The target is a CdiI C-terminal domain-containing protein from Terriglobus albidus, possibly just one domain of it. Its site is made mostly of strands and loops, with aromatic and other nonpolar side chains among charged ones. The binder is an 85-residue minibinder. All structures and binding outcomes here come from prediction, not measurement.

Target sequence: MPFSISFRDEPDVIDEELRLAHGDLVIGTFHEELYANLFELSRADYEALWKLALETVLSGQKAALIVYYVSPEQSSNMEWWPMYPDGDIVYFQNQMPWHDRFPEPFSLDAPFALLHNRRTISEDTGDAISEWVVHRSAIEAFLSTFPASPSRPGEAS

Starting binder: MPVTRDDLARAFRRFYAFVFFRLPLELQREIIRAFFGDDDGDGRGSAAPLGNLDELEPLLAEVVETRTDTPAAEELLALVRRYRR

The two are predicted to dock like this:
Amino acid sequence: MPFSISFRDEPDVIDEELRLAHGDLVIGTFHEELYANLFELSRADYEALWKLALETVLSGQKAALIVYYVSPEQSSNMEWWPMYPDGDIVYFQNQMPWHDRFPEPFSLDAPFALLHNRRTISEDTGDAISEWVVHRSAIEAFLSTFPASPSRPGEAS
Amino acid sequence: MPVTRDDLARAFRRFYAFVFFRLPLELQREIIRAFFGDDDGDGRGSAAPLGNLDELEPLLAEVVETRTDTPAAEELLALVRRYRR
Repeated sequence: MPFSISFRDEPDVIDEELRLAHGDLVIGTFHEELYANLFELSRADYEALWKLALETVLSGQKAALIVYYVSPEQSSNMEWWPMYPDGDIVYFQNQMPWHDRFPEPFSLDAPFALLHNRRTISEDTGDAISEWVVHRSAIEAFLSTFPASPSRPGEAS
Repeated sequence: MPVTRDDLARAFRRFYAFVFFRLPLELQREIIRAFFGDDDGDGRGSAAPLGNLDELEPLLAEVVETRTDTPAAEELLALVRRYRR
């Protein structure tokens, strides 16, 4: 089951005051298009945060792929895809956290500090929370091709 | 053709990307609460895509009526109208 997250090699999508980077998220057989807001974060900023998140989840700790960030002055919410490791399996969810319900302001210096532990049932509705899964090896394979890794040919990890 | 939860989620993410952040913050809050529901004490939005669509429909109608270049809002509104009622 593959995994990937990337921006397309396309010009930014421009619509008046909006500038968006068009991309794709693949989690096994699931595919979703991304439109990341470029007002505050560049494509490279998002990609660095994705790399950090993937490294964090492979270390056995929860992390999230941030796909849409705008500060609380302009938006009530941000969007991320949390990753919850459980042995060799990684569970993905999709969330739009509220800026004003965080116990402290979100910080790019500790981007996963406010991420809650995995829940599988919605407390509001009692419904199962949608999840997507891959084996950690799919993330390892993807990360080995990510632009900043590996730094030399043939390097062993 | 039946509208699925995945159809609604996809349309919402396009609306979120292209329209949502141009709206007043109070309208943003109402729309998120209507679509995802209210999260129980964790301070994050719900991953479940189906809160109260009866409340969502008039909010989207307002967006479509008051703005002229919002095809993502029109698409989401059309799907919401077909999904439940």

The binder meets the target through its first two helices and the loop that follows. Each step alters the template, meaning the best design so far, and every change names a binder residue.

With F21A, in helix 1, the binder is likely on par with the template. The phenylalanine rests against target Y68, V70 and S75, whereas alanine only grazes Y68 and Q74. New hydrogen bonds from the binder's loop to target N94 and S130 may offset the loss. The template stays.

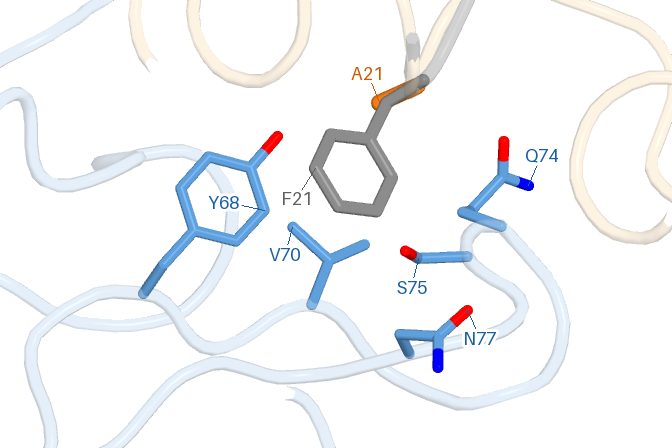
F21A near target Y68, V70, Q74 and S75, with the old side chain gray, the new one orange and target residues blue. Throughout, dashed lines are the polar contacts of just the one model drawn; the text follows the consensus of the predictions, so the two can differ.

F21I is predicted to boost binding. Isoleucine gives up target Y68, keeps V70 and S75, and adds Q74. A compact, branched side chain may fit this loop better than a ring, while filling space that alanine leaves empty. F21I enters the template.

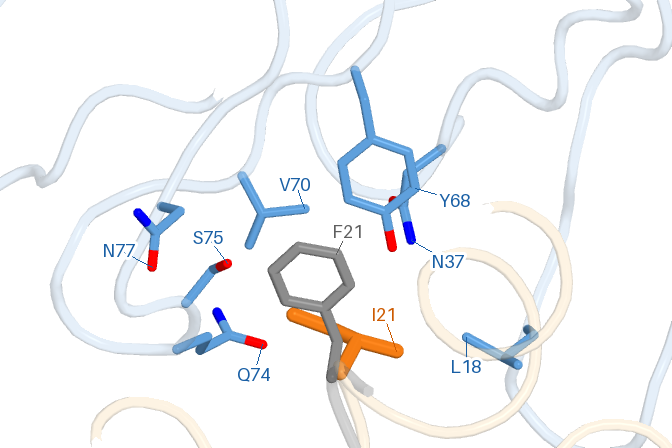
F21I beside target Y68, V70, Q74 and S75.

A17L+D39T renders the modelled binder far less sticky. In helix 1, leucine reaches target Y68 as well as Y35. In the loop, threonine loses the aspartate's hydrogen bonds to the backbone of target E123 and D124, though its own backbone bonds to R101. Crowding at 17 or lost bonds at 39 could be responsible, and neither change is kept.

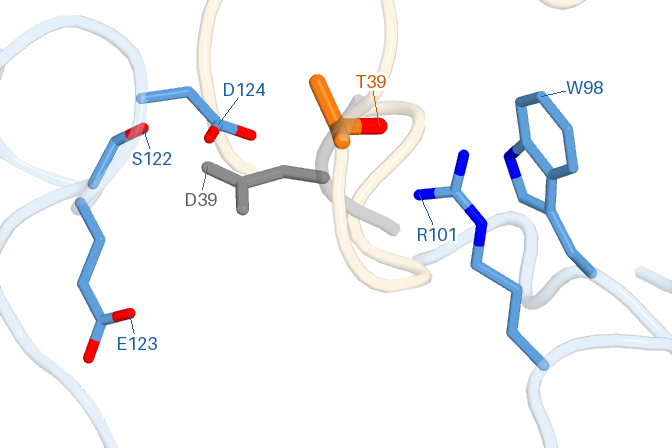
D39T among target R101, S122, E123 and D124.

R14S likely leaves binding level with the template. The helix 1 arginine hydrogen-bonds to target Y35, while the shorter serine has no lasting contact. That bond appears dispensable, but the change gains nothing and is dropped.

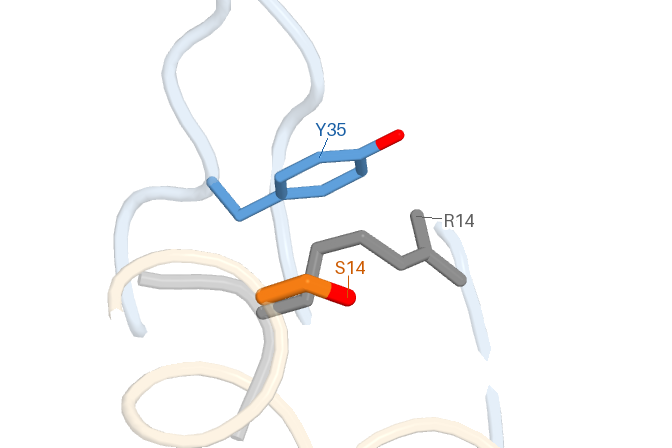
R14S next to target Y35.

Y16M+I32Q is not expected to alter binding. Methionine in helix 1 stays against target Y68 and touches N77, but loses the tyrosine's contact with M96 and its hydrogen bond to the N77 backbone. Glutamine in helix 2 still meets target W98 and trades nonpolar contact with N77 for hydrogen bonds to S76 and N77. Gains and losses may cancel, and the template stands.

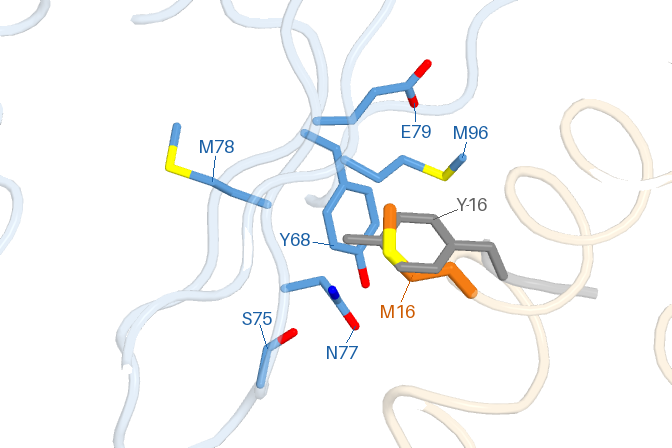
Y16M near target Y68, N77 and M96.

Q28H+R33L, both in helix 2, makes the modelled binder no more or less sticky. Histidine loses the glutamine's hydrogen bond to the target Q74 backbone, but keeps the one to S76 and lies against S75 and S76. Leucine preserves contact with target W98 and removes a positive charge near R101, without evident net benefit. The pair is set aside.

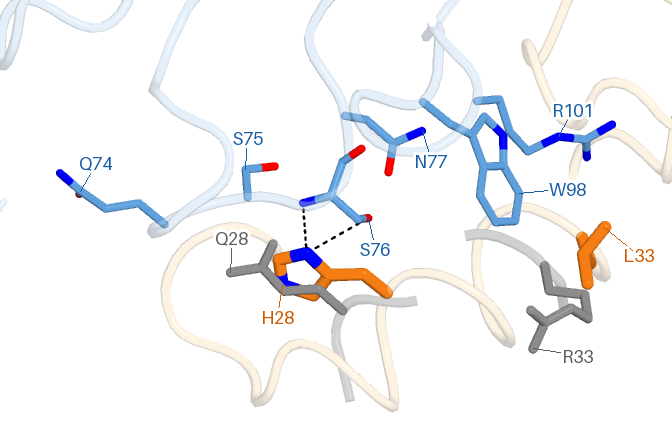
Q28H+R33L with target Q74, S75, S76, W98 and R101.

With D39H, predicted binding matches the template. Histidine still touches target D124, shedding both the backbone hydrogen bonds and the repulsion from E123. Since those bonds can go at little net cost, suspicion for the A17L+D39T result leans toward the leucine, although threonine could carry its own penalty. D39 stays.

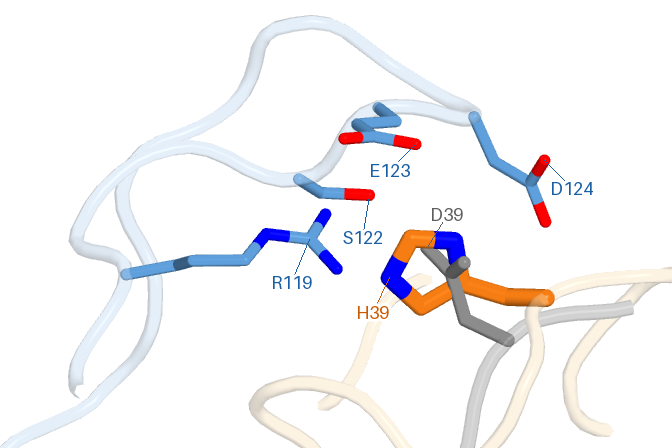
D39H beside target S122, E123 and D124.

F20V+D38E is predicted to leave binding unchanged. The helix 1 phenylalanine only skims target S75, S76 and N77, and valine makes no consistent contact. In the loop, glutamate retains the salt bridge to target R101 and the backbone hydrogen bonds to R101 and D124, so either acid seems to serve. Neither change is adopted.

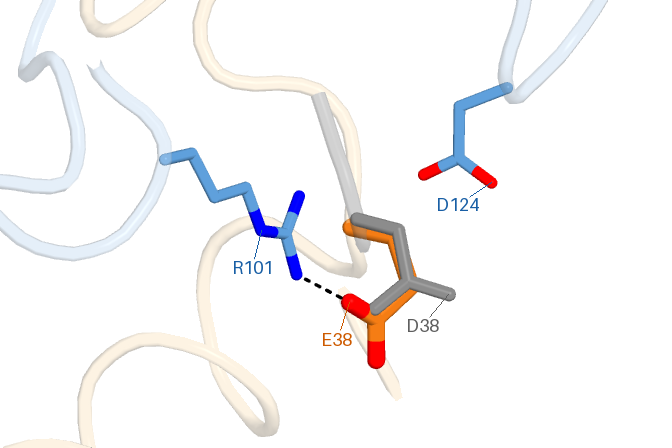
D38E with target R101 and D124.

Q28L renders the binder far less sticky in the prediction. Glutamine hydrogen-bonds to the backbone of target Q74 and S76, while leucine has no polar group and merely brushes S76. Binder I21 also loses target S75, and binder D38 its salt bridge to R101. Together with the tolerated histidine, this suggests that position 28 needs a hydrogen-bonding side chain to hold the target loop. Q28 is retained.

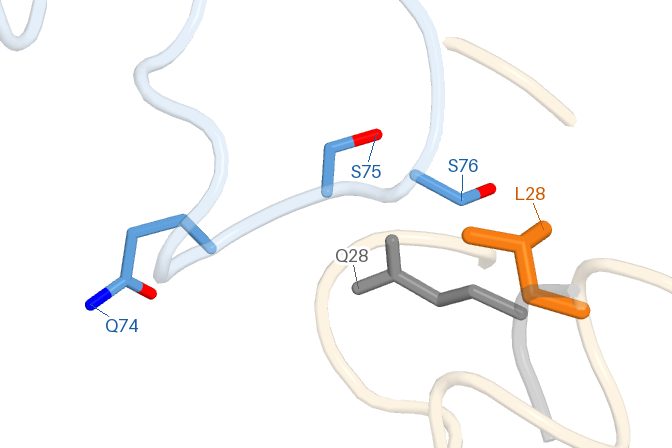
Q28L facing target Q74, S75 and S76.

D42P+G43R likely binds about as well as the template. The original loop residues make only glancing contact, D42 with target I129 and G43 with N94. Proline and arginine are similarly marginal, both near target N94 and Q95, and neither is carried forward.

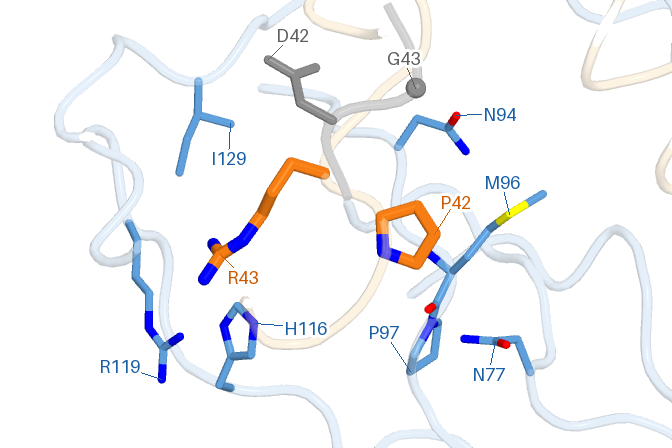
D42P+G43R near target N94, M96 and I129, with the old binder laid onto the new pose.

R14Y has no predicted effect on binding. Tyrosine leans against target Y35 in place of the arginine's hydrogen bond. With arginine, serine and tyrosine all comparable, this position looks permissive. The template keeps R14.

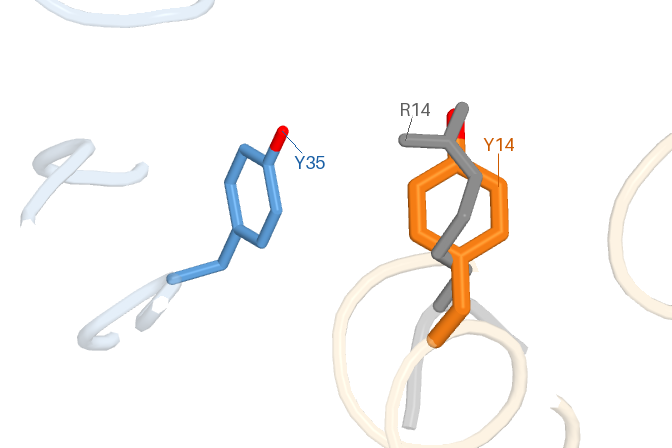
R14Y alongside target Y35.

D42T+E57D leaves the modelled binder about as sticky as before. Threonine swaps a faint contact with target I129 for faint ones with Q95, H116 and R119. Position 57, in helix 3, has no stable target contact with either acid. Both changes are dropped.

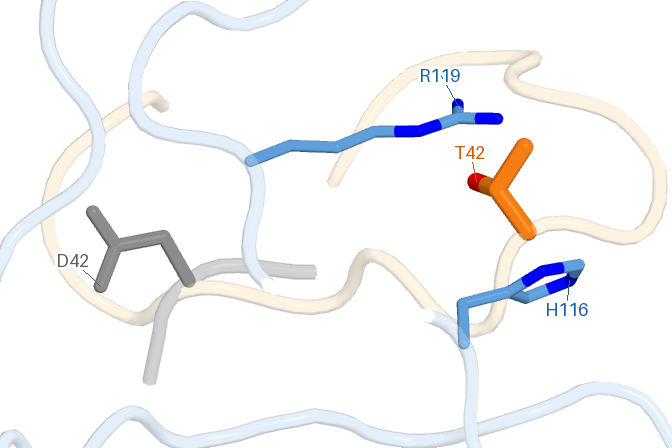
D42T near target H116 and R119, with the old binder laid onto the new pose.

With R22N, the binder is likely neither tighter nor looser. The helix 1 arginine lies against target L18, and asparagine touches E17 instead. Exchanging one contact for its neighbour seems to matter little, so R22 remains.

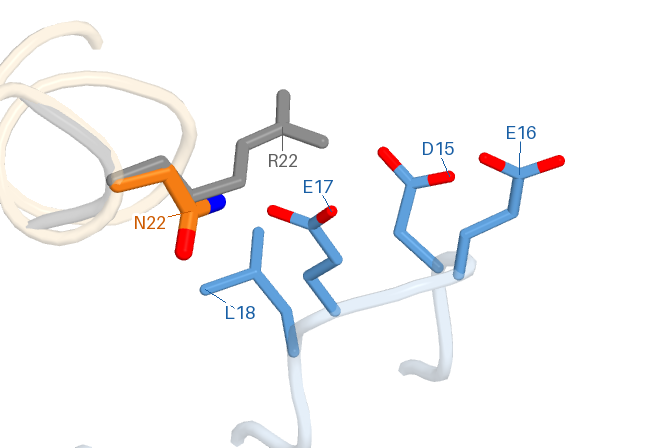
R22N by target D15, E16, E17 and L18.

F36A+D38P is predicted to reduce binding. Alanine removes the helix 2 ring that covers target M96. Proline, which has neither a charge nor a backbone NH, loses the salt bridge to target R101 and the hydrogen bonds to R101 and D124. Binder D40 picks up a salt bridge to R101, apparently without making up the difference. Either change could explain the decline, and both are discarded.

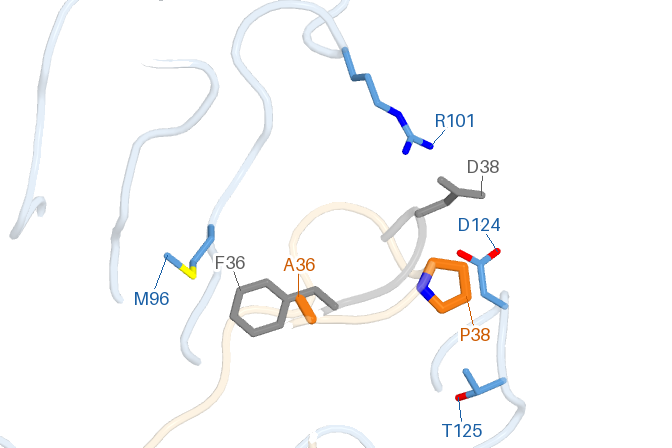
F36A+D38P with target M96, R101, D124 and T125.

D6R+R13H, both in helix 1, renders the modelled binder stickier. D6 has no regular target contact, but arginine there lies along target F30, hydrogen-bonds to the H31 backbone and forms a salt bridge with E32. Histidine gives up R13's salt bridges to target E32 and E79 and its bond to N94, instead hydrogen-bonding to E79 and touching M96. The binder's loop also gains contacts with target H116, S130 and E32. The pair plausibly widens the interface while still supplying E32 with a positive partner, though neither change can be credited alone. Both join the template.

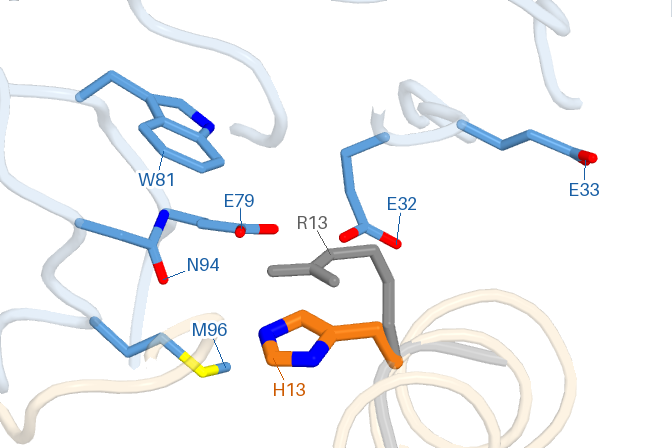
R13H among target E32, E79, W81, N94 and M96.

With I32V, binding is likely comparable to the new template. Valine, a carbon shorter, touches target N77 and W98 just as isoleucine does. Hydrogen bonds from binder R14 to target Y35 and binder D40 to target H116 disappear without evident cost. I32 stays.

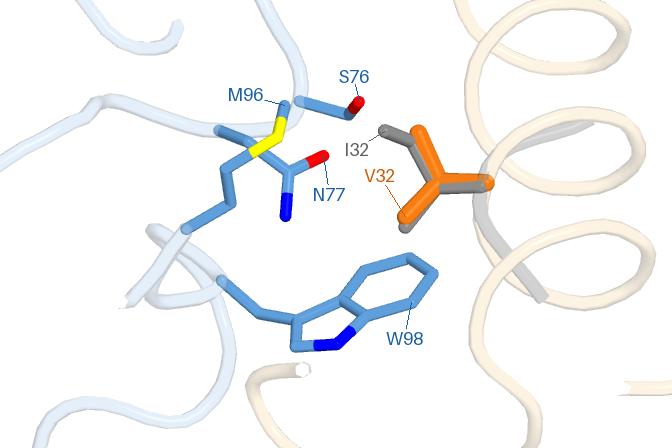
I32V against target N77 and W98.

The best design overall carries D6R+R13H+F21I and is predicted to bind far better than the start, with a confidently modelled interface.

Final binder: MPVTRRDLARAFHRFYAFVFIRLPLELQREIIRAFFGDDDGDGRGSAAPLGNLDELEPLLAEVVETRTDTPAAEELLALVRRYRR

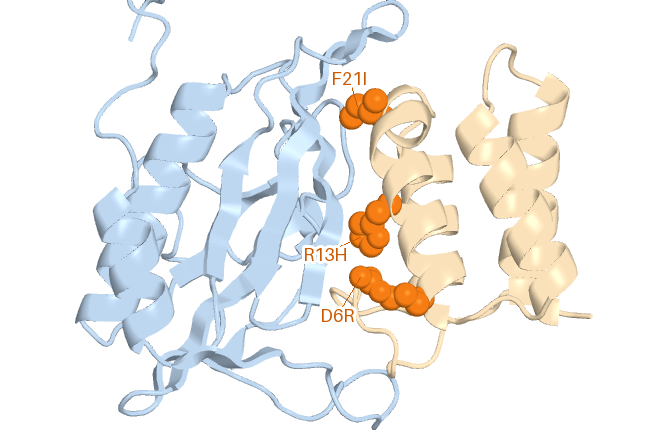
The whole final complex, with the target pale blue, the binder pale orange and the side chains that differ from the start as orange spheres.

For this target, the predictions favor a hydrogen-bonding side chain at binder position 28, facing the backbone of the target's Q74–S76 loop, and isoleucine at 21, against V70, Q74 and S75. They also favor arginine at 6 paired with histidine at 13, serving target E32 and E79.

Nonpolar cover completes the modelled interface: binder F12, Y16 and F36 over target M96, binder F18 against target V13, L18, L20 and Y35, and binder I32 against target W98, where valine also serves. F12 and F18 are never varied, so their importance is inferred from contacts alone. An acid at binder 38 complements target R101, while binder positions 14, 22 and 42 tolerate the alternatives tried.

The clearest thing to avoid is a purely nonpolar side chain such as leucine at 28. With less certainty about which change is responsible, the predictions also argue against enlarging A17 alongside D39T, and against removing the F36 ring together with the acid at 38.